# Fitting a minibinder to an arginine-rich site on a DUF6950 protein

An arginine offers a binder two things: a charged tip that seeks acids and hydrogen-bond acceptors, and a long stem that can lie against nonpolar groups. This site on a DUF6950 domain-containing protein from an unclassified Novosphingobium presents several arginines, along with exposed loop backbone and small nonpolar patches. The problem is how to divide charge, hydrogen bonding and packing across the β-sheet of a 92-residue minibinder.

Target sequence: MSALVRHGGWEQALADYLLANRDAVFAWGRIDCVLFCAGAIGAMTGIDPAAGMRGRYATPIGARRVMTRMGWKDVPAIAAAHFVEIGPASASRGDVVFDGRSLGVCIGRVACFVGEEDGMPGLVQLSLSQWTRAWRVPFSI

Starting binder: QSNAAAFYAENKDGNEVFVDAAVQGKELVIFVYDYKTDENIAYDLKALSKKDGKYIATLYDADGNKLEVILDDEQFKQMLEIQKVYLERKAQ

Every structure and binding effect described here is computed, not measured. Each step edits the binder and is compared with the incumbent, the best design so far.

## Step 1: F18D+Y33F

Binder F18, on strand 2, rests against I61 and R65 of a target helix. Y33, on strand 3, lies along target R65 and R69 and hydrogen-bonds to the latter. Predicted binding is much weaker with the pair of edits. D18 forms salt bridges with both arginines but leaves I61, F33 keeps only packing with R69, and binder D38 loses its bridge to R69. The new charge pairs apparently cannot repay these losses, though neither edit can be blamed alone.

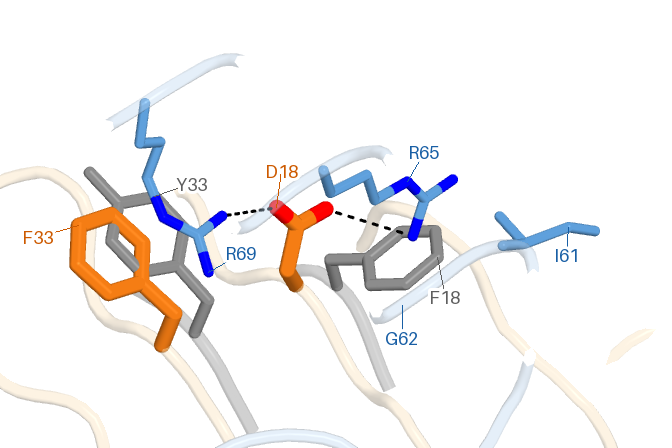
F18D+Y33F beside target I61, R65 and R69, with old side chains in gray, new ones in orange and target residues in blue. In every panel, a dashed line is a polar contact in that particular model; the text counts only contacts that most of the models share.

## Step 2: Q24Y+A47D

Q24, on binder strand 2, hydrogen-bonds to the backbone of target W28 and A58, while A47, on strand 5, has no lasting target contact. The variant falls far behind in the prediction. It cannot be placed reliably on the target. Losing the glutamine's bonds is a plausible cause, but the new aspartate could also contribute.

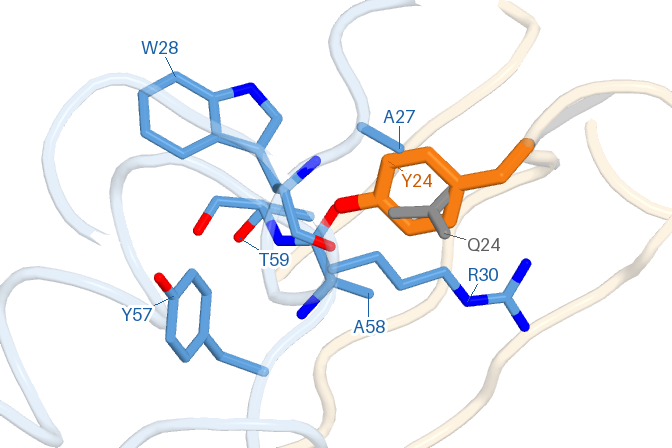
Q24Y, laid onto the earlier design's pose, near target W28 and A58.

## Step 3: F18R

This edit puts a positive charge in place of the ring that meets target I61 and R65. It is predicted to be severely damaging. No dependable binding arrangement emerges, plausibly because arginine repels R65 and is a poor partner for I61.

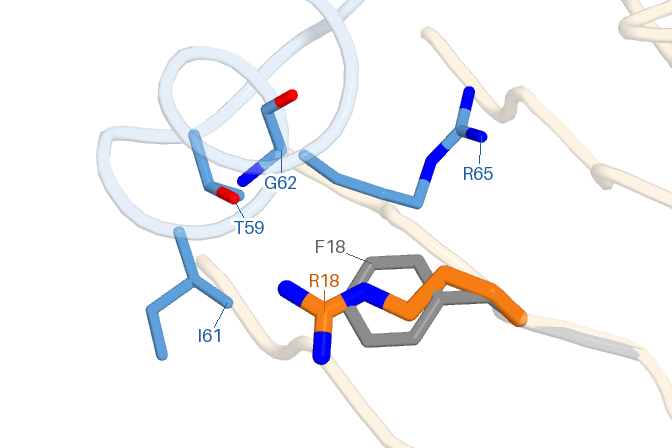
F18R, laid onto the earlier design's pose, near target I61 and R65.

## Step 4: A5L

Binder A5, on strand 1, only grazes target T59. Leucine here is computed to be strongly unfavorable. It too merely brushes T59, and binder Q24 loses its bond to the target's A58 backbone. These small changes do not explain so large a penalty.

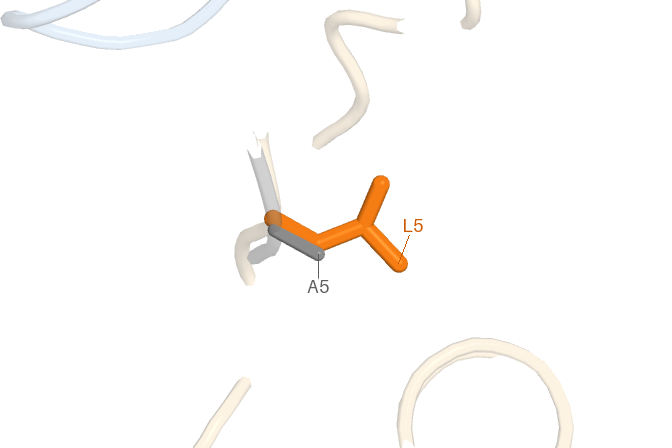
A5L, with no target residue close enough to be drawn.

## Step 5: Y33H

The binder's tyrosine lies against target R65 and R69, hydrogen-bonding to R69. Histidine comes out ahead in the prediction and enters the incumbent. H33 still touches both arginines but bonds to R65, as binder Y35 now does too. A compact ring that can accept a hydrogen bond may fit this pair better.

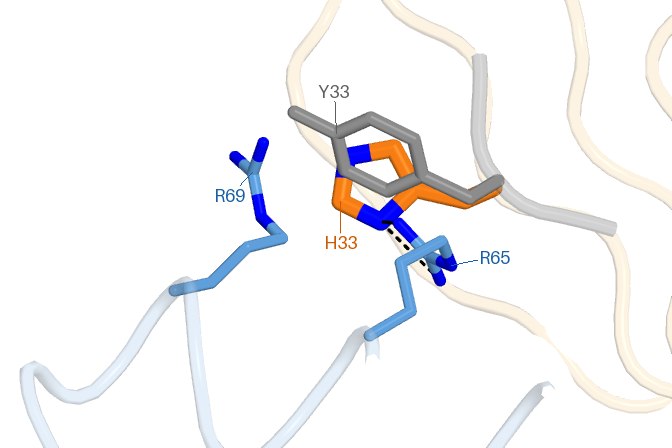
Y33H beside target R65 and R69.

## Step 6: Y35E

Y35, in a binder loop, has that new hydrogen bond to target R65. With glutamate, predicted binding is stronger, and the edit is kept. E35 forms salt bridges with target R65 and R69, and binder Y8 gains a bond to R65. Negative charge near the two arginines is the likely benefit.

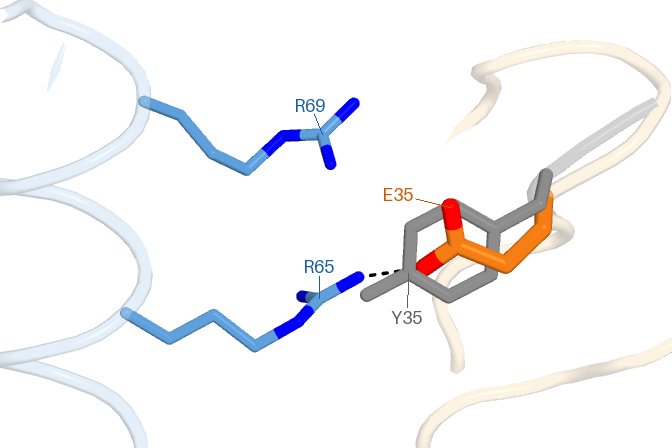
Y35E beside target R65 and R69.

## Step 7: N3K

N3 sits in a loop at the binder's N-terminus and makes no persistent target contact. Lysine is predicted to be tolerated, without gain, so N3 stays. K3 reaches target D118, but a salt bridge at the rim probably earns little when water competes for both charges.

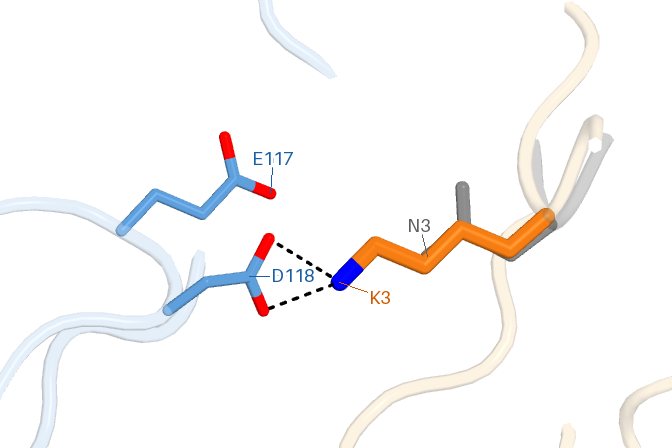
N3K near target E117 and D118.

## Step 8: F18L+H33D

In the incumbent, F18 leans on target R65, while H33 bonds to R65 and touches both it and R69. The variant is far inferior by the score. L18 keeps the R65 contact and D33 bridges both arginines, but binder E35 loses R69 and Q24 loses target A58. Crowded acids may compete for the same partners, or the two rings may be missed for their shape.

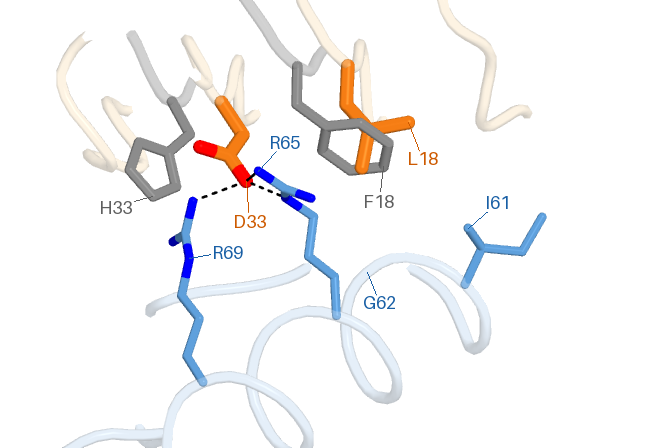
F18L+H33D near target I61, R65 and R69.

## Step 9: A4E+F31I

Binder A4, on strand 1, skims target T59, and F31, on strand 3, covers target loop residues G55, R56 and Y57. The pair is predicted to be advantageous, and both edits are carried forward. E4 lies against T59, despite the like charge of target E117 nearby, and I31 keeps R56 and Y57.

Elsewhere, binder Y8, F18 and N40 gain packing with target R65, I61 and R56, respectively, while H33 loses its packing with R65 and E35 its bridge to R69. The sheet may seat better overall, but the credit cannot be divided between the edits.

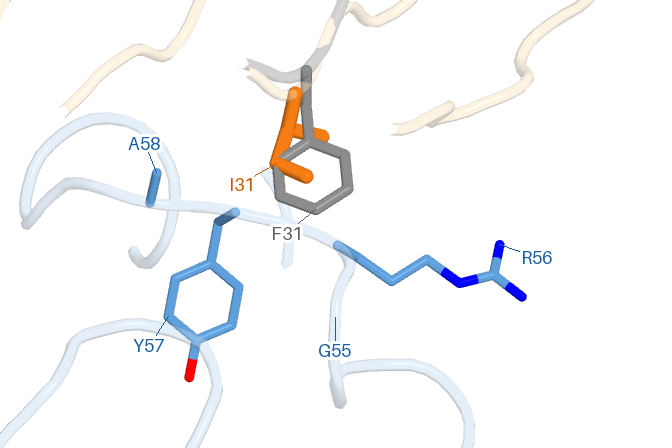
F31I against target G55, R56, Y57 and A58.

## Step 10: Q24I

Binder Q24 now touches target A27 as well as bonding to the W28 and A58 backbone. Isoleucine comes out behind in the prediction. It retains A27 but cannot make either hydrogen bond, which suggests that the polar amide is what this loop backbone needs.

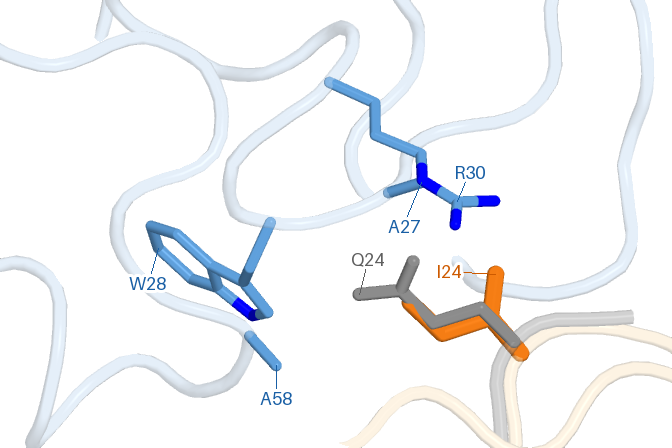
Q24I near target A27, W28 and A58.

## Step 11: D20Q

D20, on binder strand 2, nestles against target A58 and T59, bonding to the backbone of both and to the T59 side chain. Predicted binding is weaker with glutamine. Q20 keeps those bonds, but binder A22 and Q24 lose their A58 contacts and N40 its bond to the target's R56 backbone. Extra length may displace the neighbors, and the lost charge may also matter.

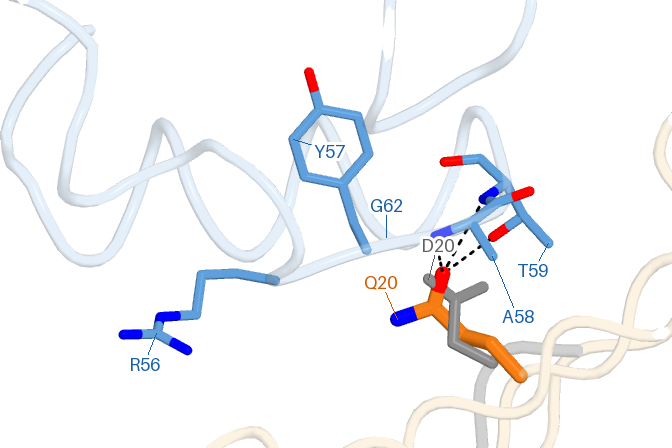
D20Q beside target Y57, A58 and T59.

## Step 12: N40S

Binder N40, on strand 4, touches target R56 and bonds to its backbone and to R69. Serine leaves the prediction essentially unchanged and is not adopted. S40 hardly reaches R56, and contacts around the target helix reshuffle, with binder E35 regaining R69. The asparagine's bonds appear dispensable.

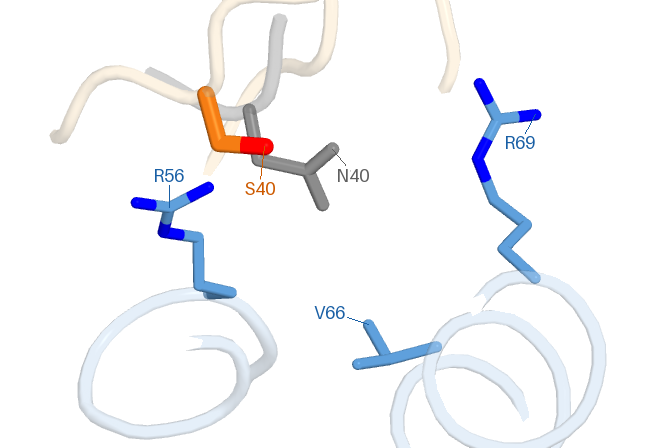
N40S near target R56, V66 and R69.

## Step 13: D20N

This edit keeps the size of the aspartate that grips target A58 and T59 but removes its charge. It is computed to be unfavorable. N20 preserves the local bonds, although binder N40 loses its bonds to target R56 and R69. Since both amides fall short, the carboxylate itself probably matters, as a stronger hydrogen-bond acceptor on a positive surface.

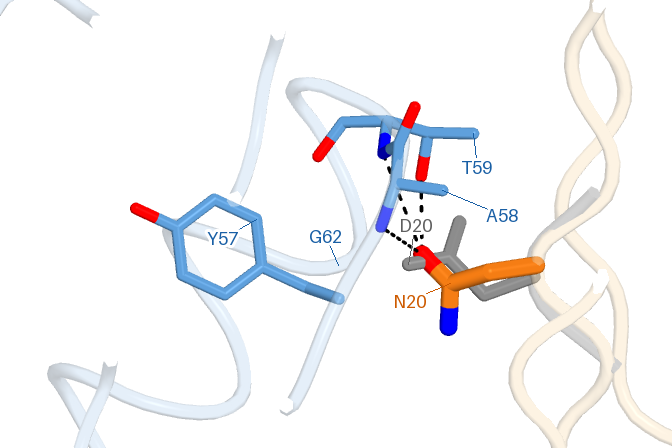
D20N beside target Y57, A58 and T59.

## Step 14: I31V+H33G

Binder I31 contacts target R56 and Y57, while H33 bonds to R65 and rests on R69. Together the edits are predicted to be very damaging. V31 keeps both partners, but G33 scarcely meets R65, and binder Y8 and F18 lose R65 and I61, respectively. Glycine may leave a gap and loosen the strand, though its effect is not separated from the valine's.

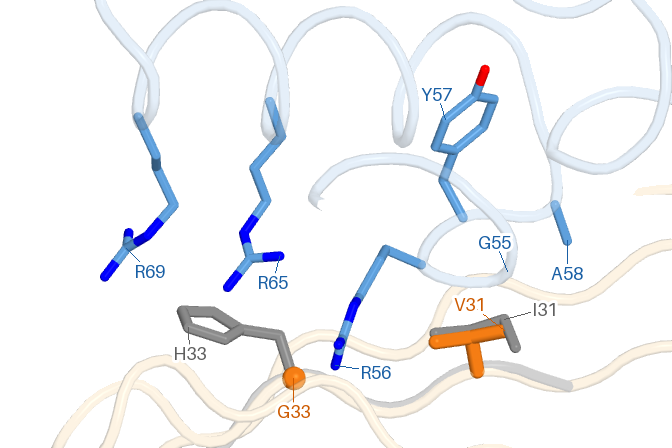
I31V+H33G near target R56, Y57, R65 and R69.

## Step 15: I31H

Here a polar ring replaces the isoleucine lying against target R56 and Y57. The variant is inferior by the score. H31 keeps both contacts and adds a bond to the target's G55 backbone, while binder Y8 and F18 lose packing with R65 and I61. A ring reaching toward G55, as F31 also did, may seat the sheet less well.

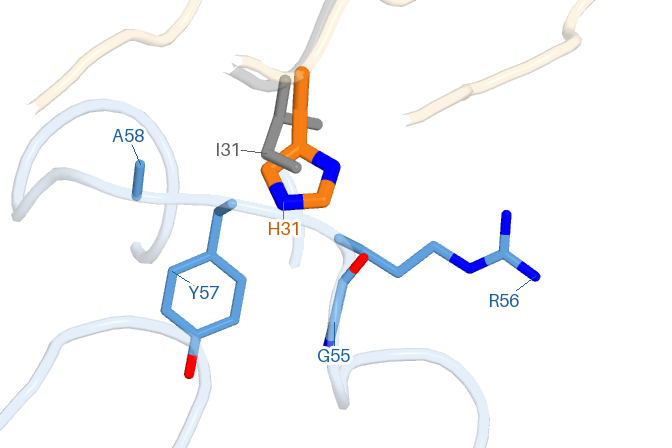
I31H beside target G55, R56 and Y57.

## Step 16: Y8I

Y8, on binder strand 1, lies against target R65 and hydrogen-bonds to it. Isoleucine is computed to be about neutral, and Y8 remains. I8 has no lasting target contact, so the tyrosine seems to add little, perhaps because R65 has other partners.

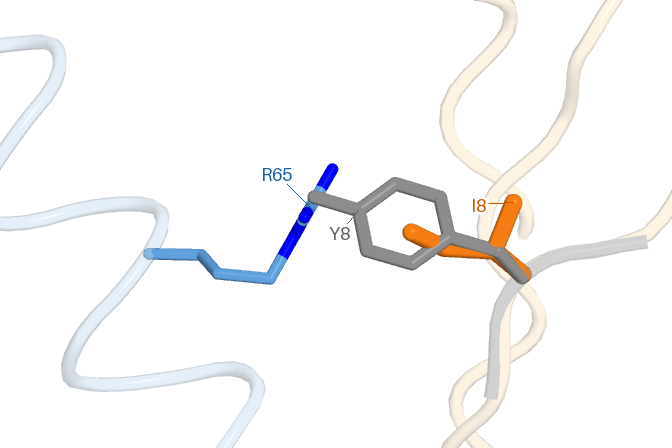
Y8I near target R65.

## Step 17: F18M

A flexible nonpolar chain replaces the binder ring spanning target I61 and R65. Predicted binding is weaker. M18 touches only R65, and binder N40 loses its bonds to target R56 and R69. Hydrophobicity alone seems insufficient, and the flat phenyl shape may count.

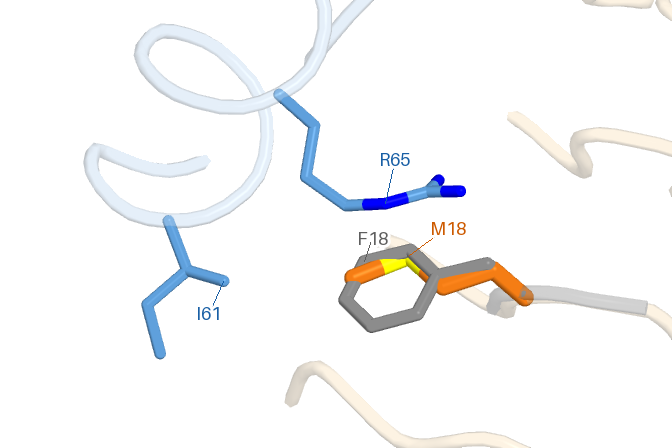
F18M beside target I61 and R65.

## Step 18: F18Y+H33T

F18 meets target I61 and R65, and H33 bonds to R65 while touching R69. This combination comes out behind in the prediction. Y18 keeps only R65, and T33 makes just glancing contact with the arginines. Threonine may be too short or the added hydroxyl poorly placed, and the pairing leaves both possibilities open.

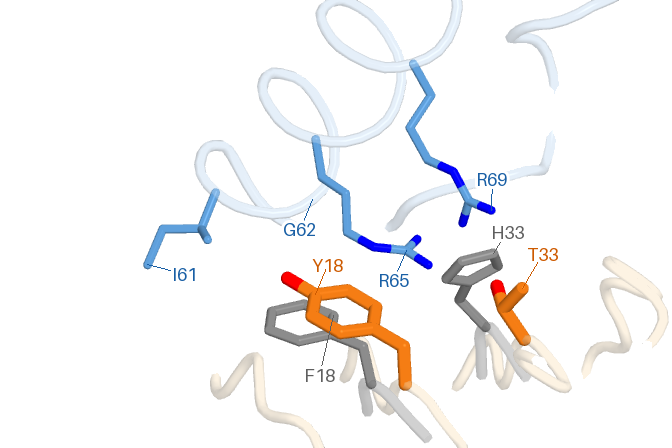
F18Y+H33T near target I61, R65 and R69.

## Step 19: E35D

Binder E35 forms a salt bridge with target R65. The shorter acid is predicted to be tolerated, with no advantage, so E35 stays. D35 holds no consistent contact, suggesting that nearby negative charge matters more than a particular bridge.

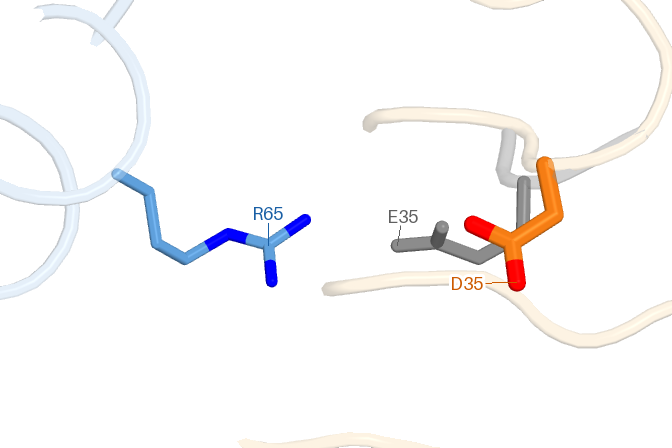
E35D near target R65.

## What the target wants

The best design is the incumbent from step 9, carrying A4E, F31I, Y33H and Y35E. Its predicted binding is much stronger than the starting binder's, and its interface is modelled with confidence.

Final binder: QSNEAAFYAENKDGNEVFVDAAVQGKELVIIVHDEKTDENIAYDLKALSKKDGKYIATLYDADGNKLEVILDDEQFKQMLEIQKVYLERKAQ

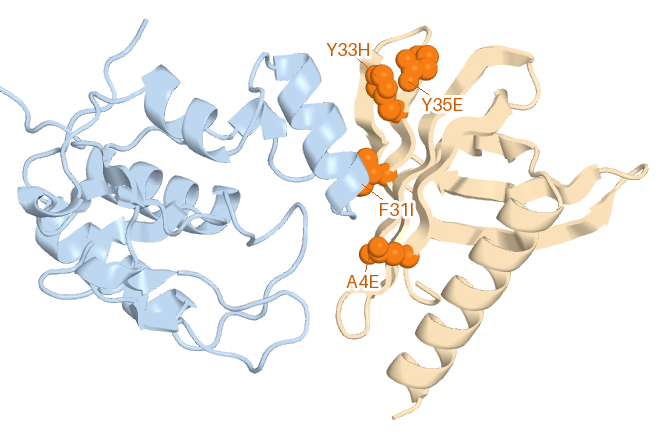
The whole final complex, with the target in pale blue, the binder in pale orange and side chains that differ from the start as orange spheres.

Against the target's loops, the predictions favor aspartate at binder position 20 for A58 and T59, and glutamine at 24 for the W28 and A58 backbone. Isoleucine at 31 suits target R56 and Y57, though it was adopted together with E4. Against the target helix, they favor phenylalanine at binder position 18 for I61 and R65, histidine at 33 for R65 and R69, and an acid at 35.

Binder A6, A22 and V29 supply nonpolar contacts, and E27 and D38 pair with target R30 and R69, but none of these was edited. Binder positions 3, 8 and 40 accept the alternatives tried.

The predictions argue against positive charge at 18, a neutral amide at 20, a nonpolar side chain at 24, histidine at 31 and leucine at 5. They also warn against trading the rings at 18 and 33 for acids, although those edits were tried only in pairs. On this arginine-rich surface, an extra salt bridge does not by itself make predicted binding stronger.